# Side-chain changes in a helical minibinder against a Nocardia potassium transporter

The starting design was a 65-residue minibinder with two helices, modelled against a potassium transporter from an unclassified Nocardia, possibly just one domain of it.

Target sequence: MDLKITTETFGQDDQSWLASAEGTDRARTITLDLTTFTAGTHYPNGYLKSGYALKKLGSGKYGLFSVGDESAASIAGHWLTAVRVPTGATKVSGALLWHGSVLAAKCPHTVNAAGQATAKQITYF

Starting binder: SLSPREYGRAFQEFLRRNRPRYERLQDEMQRYAQDGGEDPDAEREIQRGLQRFMRDFERFLRERQ

Structure prediction before any mutation:
């Protein structure tokens, strides 16, 4: 029931976190495990913005990399393609920027220095 | 060439100019997820489409510089 809002929400994504074109043509299609996200925080209007730092899960899906995860996980990359999340969805697919440059302060959540240090293929500005 | 702060705006402009194609790519990726995401042939086709789309972004930047 969000067909009418598709056009209205398209312009709400903020790509300002992307700091280079490097690696964008090597972005990979991935699936997110939405149980690692909080709907009211990360897609309160059903729209998951680009720019979130992600970690690879044991399932092969990707989850949100949160402050504190750096002790046991690494940032695999950043969510490149904003997506509409259907009500009740447990997963969505889109693109991972696994190599490139990111303006950390422009990401839609906190990407702390310790987390940034875990990323092997991302240059943070 | 662009400064780091300018790439996001350029990408946003590219997405606007290519909105129907971008939305179709998003729909294809979501259908793949709904099918369980375990068909390697479908995954490769989606991956190729994504890579072509993003190569067009790089071309868009070169033509504007």
């Amino acid at each position: 029931m969000d067909l009418k809002i598709t056009t209205e929400t398209f312009g709400q994504d903020d790509q300002s976190w992307l700091a280079s074109a490097e690696g964008t043509d090597r972005a990979r299609t991935i699936t997110l495990d939405l149980t690692t996200f909080t709907a009211g925080t990360h897609y309160p209007n059903g729209y998951l913005k680009s720019g979130y730092a992600l970690k690879k899960l044991g399932s092969g899906k990707y989850g949100l990399f949160s402050v504190g995860d750096e002790s046991a996980a690494s940032i695999a990359g950043h969510w490149l393609t904003a997506v509409r999340v259907p009500t009740g969805a447990t997963k969505v697919s889109g693109a991972l920027l696994w190599h490139g440059s990111v303006l950390a302060a422009k990401c839609p959540h906190t990407v702390n220095a310790a987390g940034q240090a875990t990323a092997k293929q991302i240059t943070y500005f | 060439s662009l400064s780091p702060r300018e790439y996001g705006r350029a990408f946003q402009e590219f997405l606007r100019r290519n909105r129907p194609r971008y939305e179709r790519l998003q729909d294809e990726m979501q259908r793949y997820a709904q099918d369980g995401g375990e068909d390697p042939d479908a995954e490769r086709e989606i991956q190729r489409g994504l890579q072509r789309f993003m190569r067009d972004f790089e071309r868009f930047l070169r033509e504007r510089q």

The binder's first helix ran from the target's Leu18–Ala21 loop, past Phe10 and the Leu80–Ala82 stretch, to the strand around Ser93. Its second helix came back along target residues Thr29 to Ala21. Ahead of the first helix, binder Pro4 rested against target Ala19 and Phe125.

All structures and outcomes here came from computational prediction, and none was measured in an assay. Each mutant was built on the best design so far, the incumbent, and compared with it.

## L61R

This mutant was predicted to bind much more weakly. Binder Leu61, on the second helix, had only grazed target Ala21, yet with arginine the model found no reliable placement for the binder. A long, charged side chain may be a poor neighbor for that small nonpolar residue.

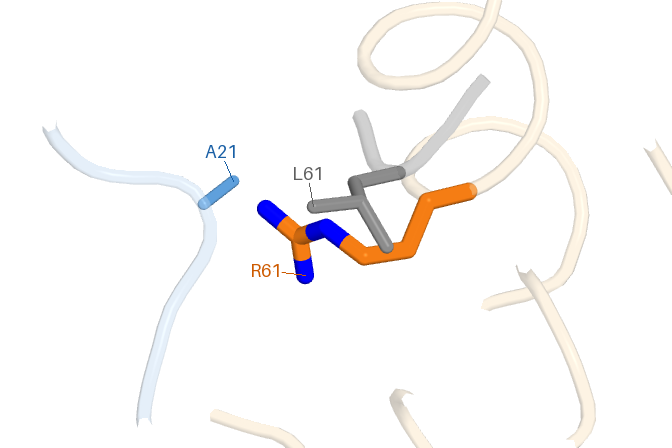
L61R beside target Ala21, with the old side chain gray, the new one orange and target residues blue. Only one of the repeated predictions is pictured each time, with dashes for its possible hydrogen bonds; the discussion ignores those that don't recur across predictions.

## P4H, F11Y, Q12E and Y32W

Predicted affinity was far lower, and no dependable binding mode emerged. Binder Phe11 had nestled among target Gln15, Leu18 and Leu80, where an added hydroxyl might be hard to bury. Binder Gln12 had hydrogen-bonded to the backbone of target Asp13, which could repel a glutamate. With positions 4 and 32 also changed, the cause remained open.

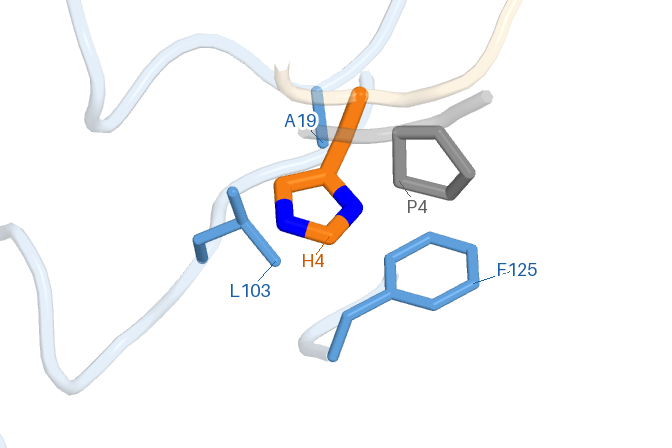
P4H with target Ala19, Leu103 and Phe125, the mutant overlaid on the earlier design's pose.

## P4R, Q12H, M29A and Q51N

Together these were computed to be strongly unfavorable, leaving the complex uncertain. Alanine removed most of binder Met29, which had lain against target Thr29, Ser93 and Gly94, and arginine put a charge where Pro4 had nonpolar partners. Either could have mattered, but no change was tested separately.

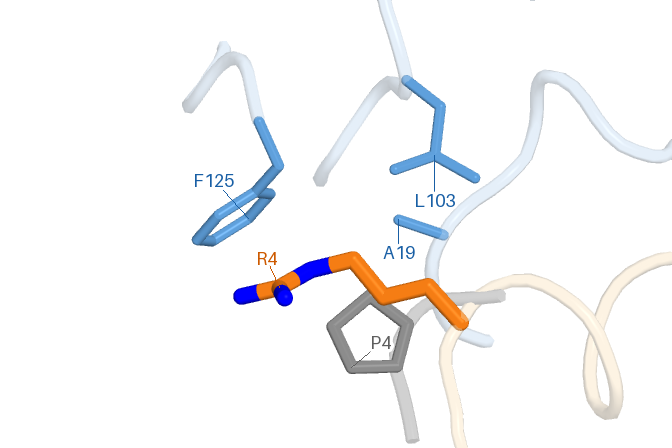
P4R with target Ala19, Leu103 and Phe125.

## Y32F

Y32F was predicted to improve binding and became the incumbent. Late in the first helix, binder Tyr32 had brushed target Ser93, and phenylalanine lightly touched both Thr31 and Ser93. Elsewhere, binder Pro4 lost target Ala19 and binder Met29 lost target Thr29. The hydroxyl seemed dispensable, but these contacts did not explain the gain.

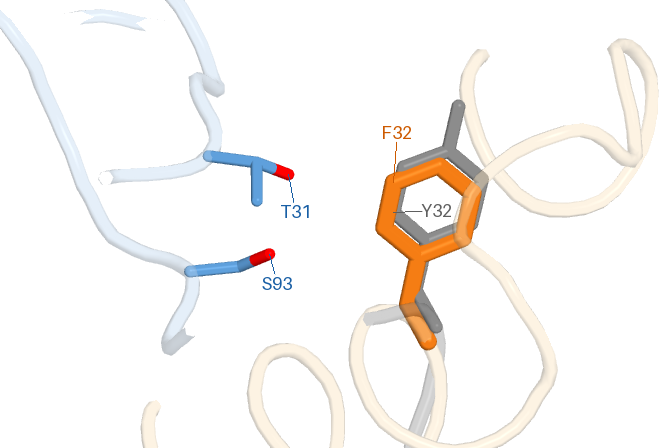
Y32F with target Thr31 and Ser93.

## Q12N

Predicted affinity fell sharply. Binder Gln12 had leaned on target Gln15, whereas the shorter asparagine hydrogen-bonded to Asp14 and the Gln15 backbone. Binder Pro4 gained target Ala19 and Leu103, while binder Phe57 lost target Thr24. The contacts offered no clear reason for the drop, a reminder that new hydrogen bonds need not help.

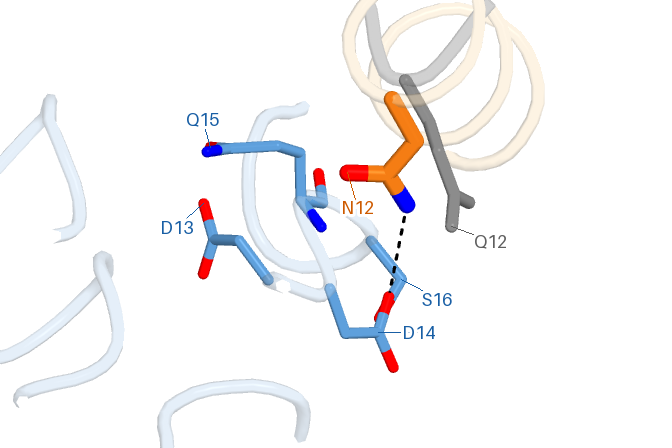
Q12N with target Asp13, Asp14, Gln15 and Ser16.

## P4I

Isoleucine was predicted to be beneficial, and this mutant took over as the incumbent. Binder Pro4 had been touching target Phe125, and Ile4 reached Leu103 as well. The branched aliphatic side chain probably covered this hydrophobic patch more fully than the compact proline ring.

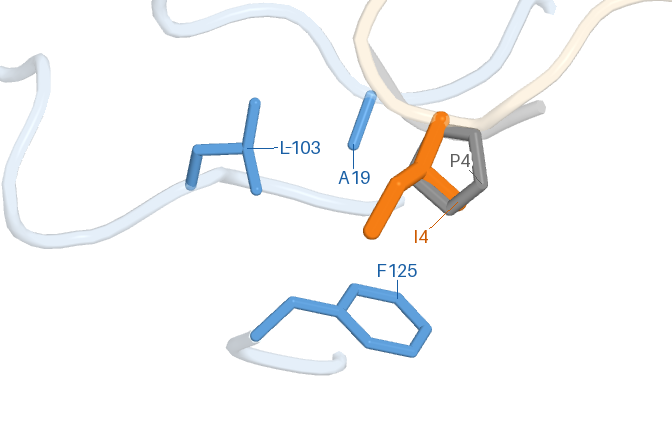
P4I with target Ala19, Leu103 and Phe125.

## F11M

This change was predicted to impair binding. Binder Met11 kept target Gln15 and Leu18 but lost Leu80, and neighboring binder Gln12 came away from Gln15. Methionine is also hydrophobic, but it apparently could not span the site as the broad, rigid ring had.

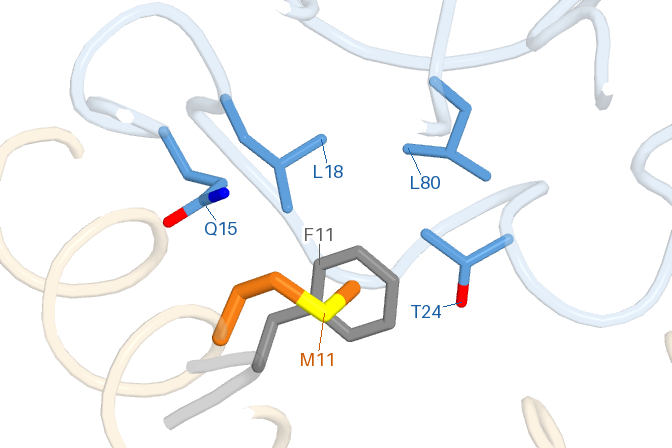
F11M with target Gln15, Leu18, Thr24 and Leu80.

## I4V, G8S, G37L and L61F

The combination was predicted to be highly deleterious and gave no trustworthy pose. Binder Gly8 had formed a backbone-to-backbone hydrogen bond with target Leu18, a close approach that even serine might obstruct. Valine also shortened binder residue 4, while residues 37 and 61 grew bulkier near target Thr31 and Ala21, respectively. Their effects could not be separated.

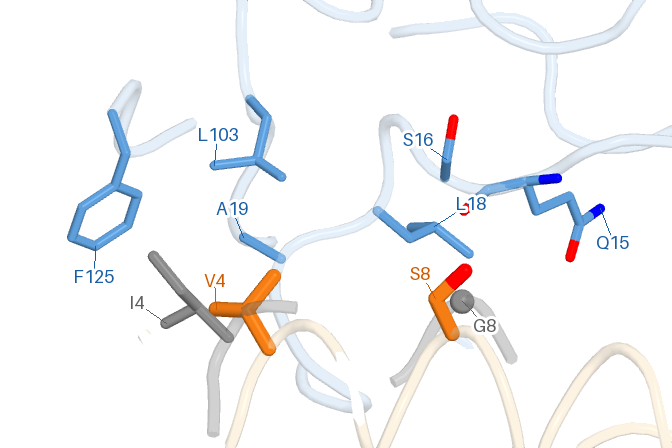
I4V and G8S with target Gln15, Ser16, Leu18, Ala19, Leu103 and Phe125.

## Y22V

Valine was predicted to impair binding severely. Midway along the first helix, binder Tyr22 had pressed against target Thr81 and hydrogen-bonded to the Ala82 backbone, while Val22 met only Phe10. Binder Phe57 also lost target Leu18, and new contacts from binder Gln12 and Leu61 did not compensate. Valine likely lacked the reach, and it is a poorer helix former too.

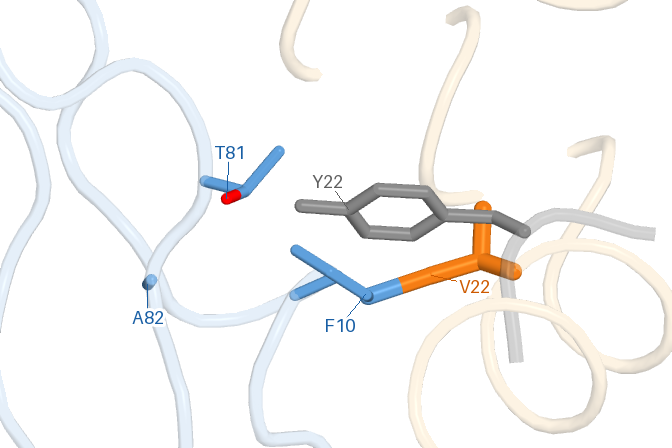
Y22V with target Phe10, Thr81 and Ala82.

## Q12N, E28A, E58R and L61V

This mutant was predicted to bind more tightly, and all four changes entered the incumbent. Binder Glu58 had sat close to target Asp25, acid against acid. Arg58 formed a salt bridge with it and also touched Ala21. Binder Val61 settled against Ala21, Asn12 hydrogen-bonded to target Gln15, and position 28 had no persistent target contact before or after. Binder Tyr22 lost its contacts with target Thr81 and Ala82.

The charge reversal was an appealing explanation, but it was never isolated. Q12N had been computed to be strongly unfavorable alone on an earlier incumbent, so it either depended on context or was outweighed here.

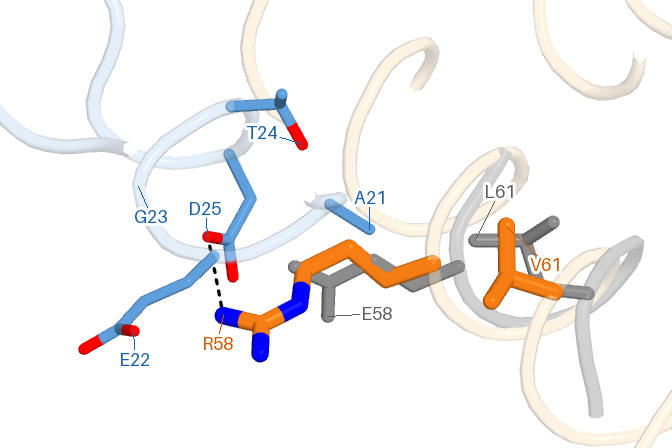
E58R and L61V with target residues Ala21 through Asp25.

## Y7K, F11Y, L50M and R58T

Predicted affinity was much lower, and the binder could not be placed with confidence. Threonine gave up the salt bridge to target Asp25, and lysine replaced the binder Tyr7 ring that had covered target Ala19, Ser20 and Ala21. Binder Phe11 and Leu50, the latter against target Ala27 and Ala95, changed too, so there were several plausible causes.

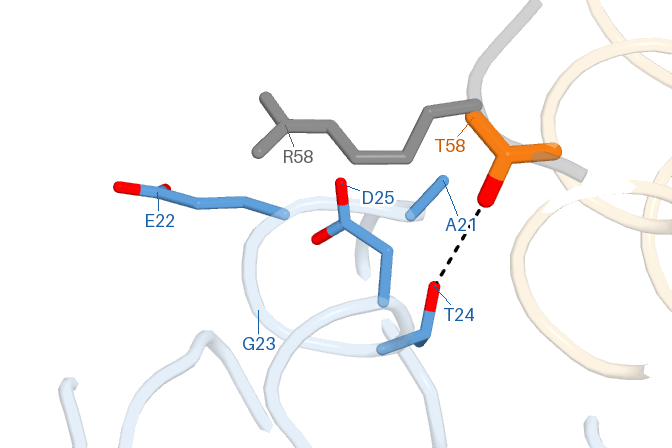
R58T with target residues Ala21 through Asp25.

## M29I

The mutant was predicted to bind far more weakly, with no convincing complex. Binder Met29 had lain across target Ser93 and Gly94. A flexible, unbranched chain may suit that stretch of strand better than isoleucine, which carries its bulk close to the helix backbone.

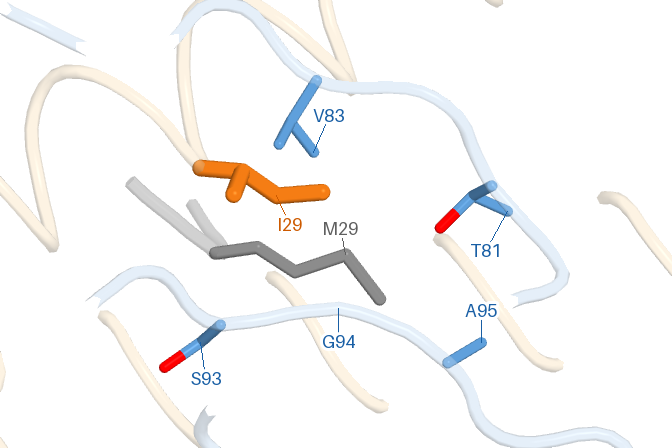
M29I with target Thr81, Val83, Ser93, Gly94 and Ala95.

## V61Y

Tyrosine was computed to be very unfavorable. Unlike Val61, it made no lasting contact with the target. Binder Gly8 lost its hydrogen bond to target Leu18, binder Ile4 traded target Phe125 for Ala19, and binder Tyr7 traded Ala19 for Leu18. The ring may have shifted this end of the binder. Together with L61R, this suggested that the position suits a modest aliphatic residue.

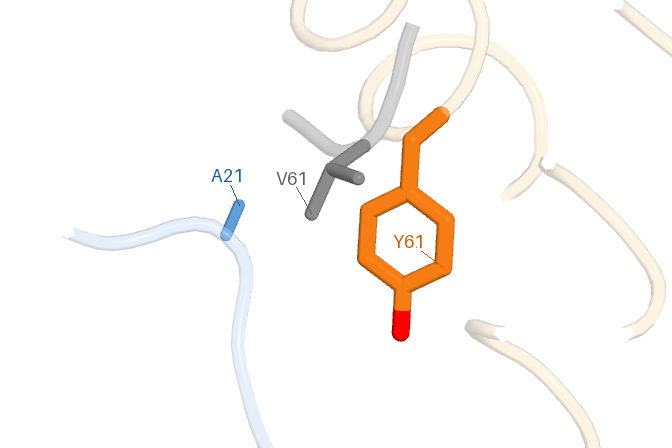
V61Y beside target Ala21.

## F57W

This change was predicted to be neutral and was not kept. On the second helix, binder Phe57 had touched target Leu18, Ala21 and Thr24. Tryptophan retained Ala21, lost Leu18 and hydrogen-bonded to Thr24, while binder Tyr22 regained target Thr81. The gains and losses seemed to cancel.

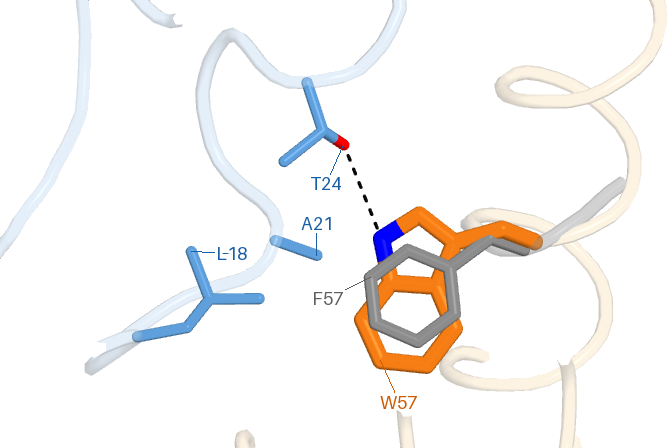
F57W with target Leu18, Ala21 and Thr24.

## L15E

Predicted affinity was essentially unchanged, so the incumbent stayed. Binder Leu15 had rested on target Phe10 and Gln15. Glutamate kept Phe10 and hydrogen-bonded to Gln15, but came near the acidic Asp13, which may have offset that bond. Binder Asn12 lost its packing against Gln15, and Tyr22 recovered target Thr81.

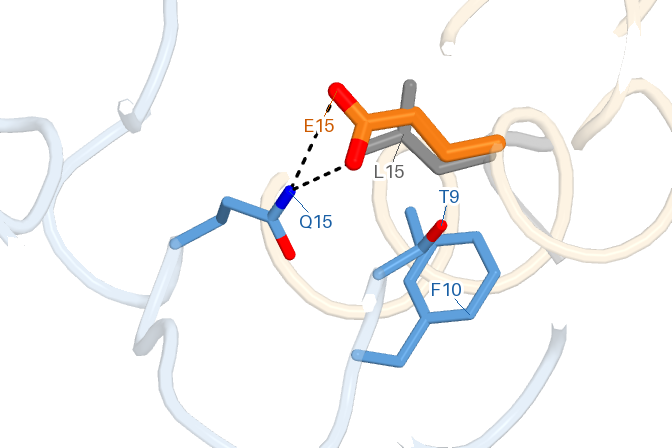
L15E with target Thr9, Phe10 and Gln15.

## Y7K, R16Q, R19F and M54K

These changes were predicted to be severely deleterious, and the binding mode became uncertain. Binder Met54 had sat among target Thr24, Asp25 and Leu80, where lysine might pair with the acid but risked burying a charge. The Tyr7 ring was also removed, along with both binder arginines that touched target Phe10. No single change could be blamed.

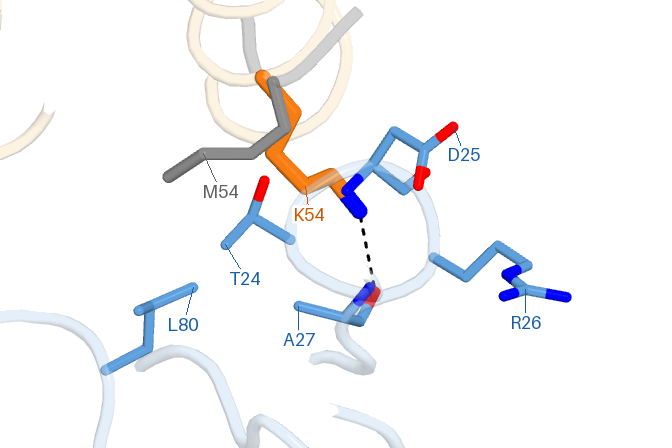
M54K with target Thr24, Asp25, Arg26, Ala27 and Leu80.

## F57M

Methionine lowered predicted affinity drastically and left no credible pose. Since tryptophan had been tolerated, the surface formed by target Leu18, Ala21 and Thr24 seemed to need a broad, flat side chain.

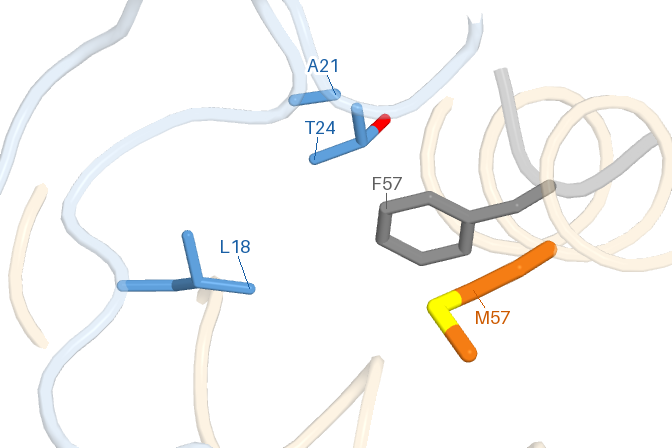
F57M with target Leu18, Ala21 and Thr24.

## Q26L

Leucine was predicted to weaken binding greatly. On the first helix, binder Gln26 had hydrogen-bonded to the backbone of target Ala82, whereas Leu26 merely touched Thr81. Binder Asn12 lost its hydrogen bond to target Gln15, and binder Met29 and Gln30 lost target Ser93 and Val83, respectively, though Ile4 gained target Ala19. The glutamine amide probably helped hold the helix in place.

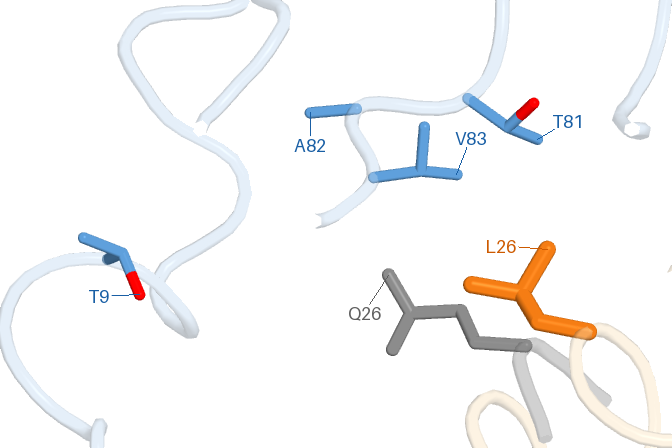
Q26L with target Thr9, Thr81, Ala82 and Val83.

## F57L

This mutant was also predicted to bind much more weakly, without a well-defined complex. Leucine preserved hydrophobicity opposite target Leu18, Ala21 and Thr24, so the result again pointed to a need for aromatic size and shape.

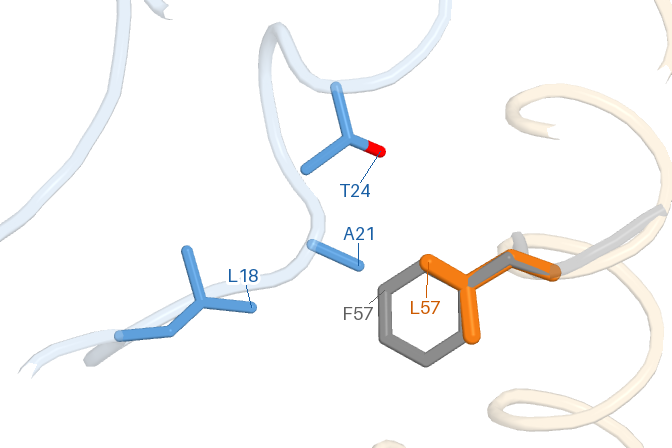
F57L with target Leu18, Ala21 and Thr24, the mutant overlaid on the earlier design's pose.

## The best design overall

The last incumbent carried P4I, Q12N, E28A, Y32F, E58R and L61V. Its interface was modelled with confidence, and its predicted affinity was far higher than that of the starting design.

Final binder: SLSIREYGRAFNEFLRRNRPRYERLQDAMQRFAQDGGEDPDAEREIQRGLQRFMRDFRRFVRERQ

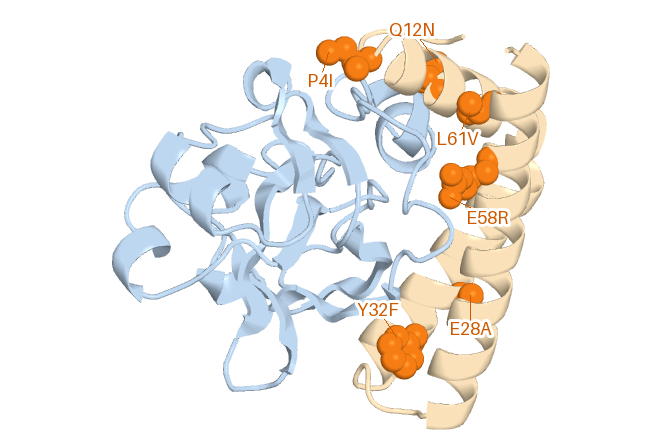
The final complex, with the target pale blue, the binder pale orange and the side chains that differ from the start as orange spheres.

## What this target wants from a binder

The predictions favored hydrophobic side chains of particular shapes: isoleucine at binder position 4 against target Leu103 and Phe125, phenylalanine at 11 between target Leu18 and Leu80, and an aromatic ring at 57 over target Ala21 and Thr24. Along the first helix, they favored tyrosine over valine at 22, glutamine at 26 for the target Ala82 backbone, methionine at 29 over target Ser93 and Gly94, and phenylalanine over tyrosine at 32. Binder position 15 accepted either leucine or glutamate.

Arginine at binder position 58, facing target Asp25, and valine at 61 belonged to a favored combination, though neither was tested alone. Binder Tyr7, Gly8, Leu50 and Met54 also lined the interface and were changed only in groups, so keeping them was the cautious reading. Binder Gln47, hydrogen-bonded to target Ala27 and Thr29, was never varied.

The predictions argued against replacing the rings at binder positions 11, 22 and 57 with the nonaromatic residues tried, against leucine at 26 or isoleucine at 29, and against arginine or tyrosine at 61. Asparagine at 12 was disfavored as a lone change, despite its place in the final design.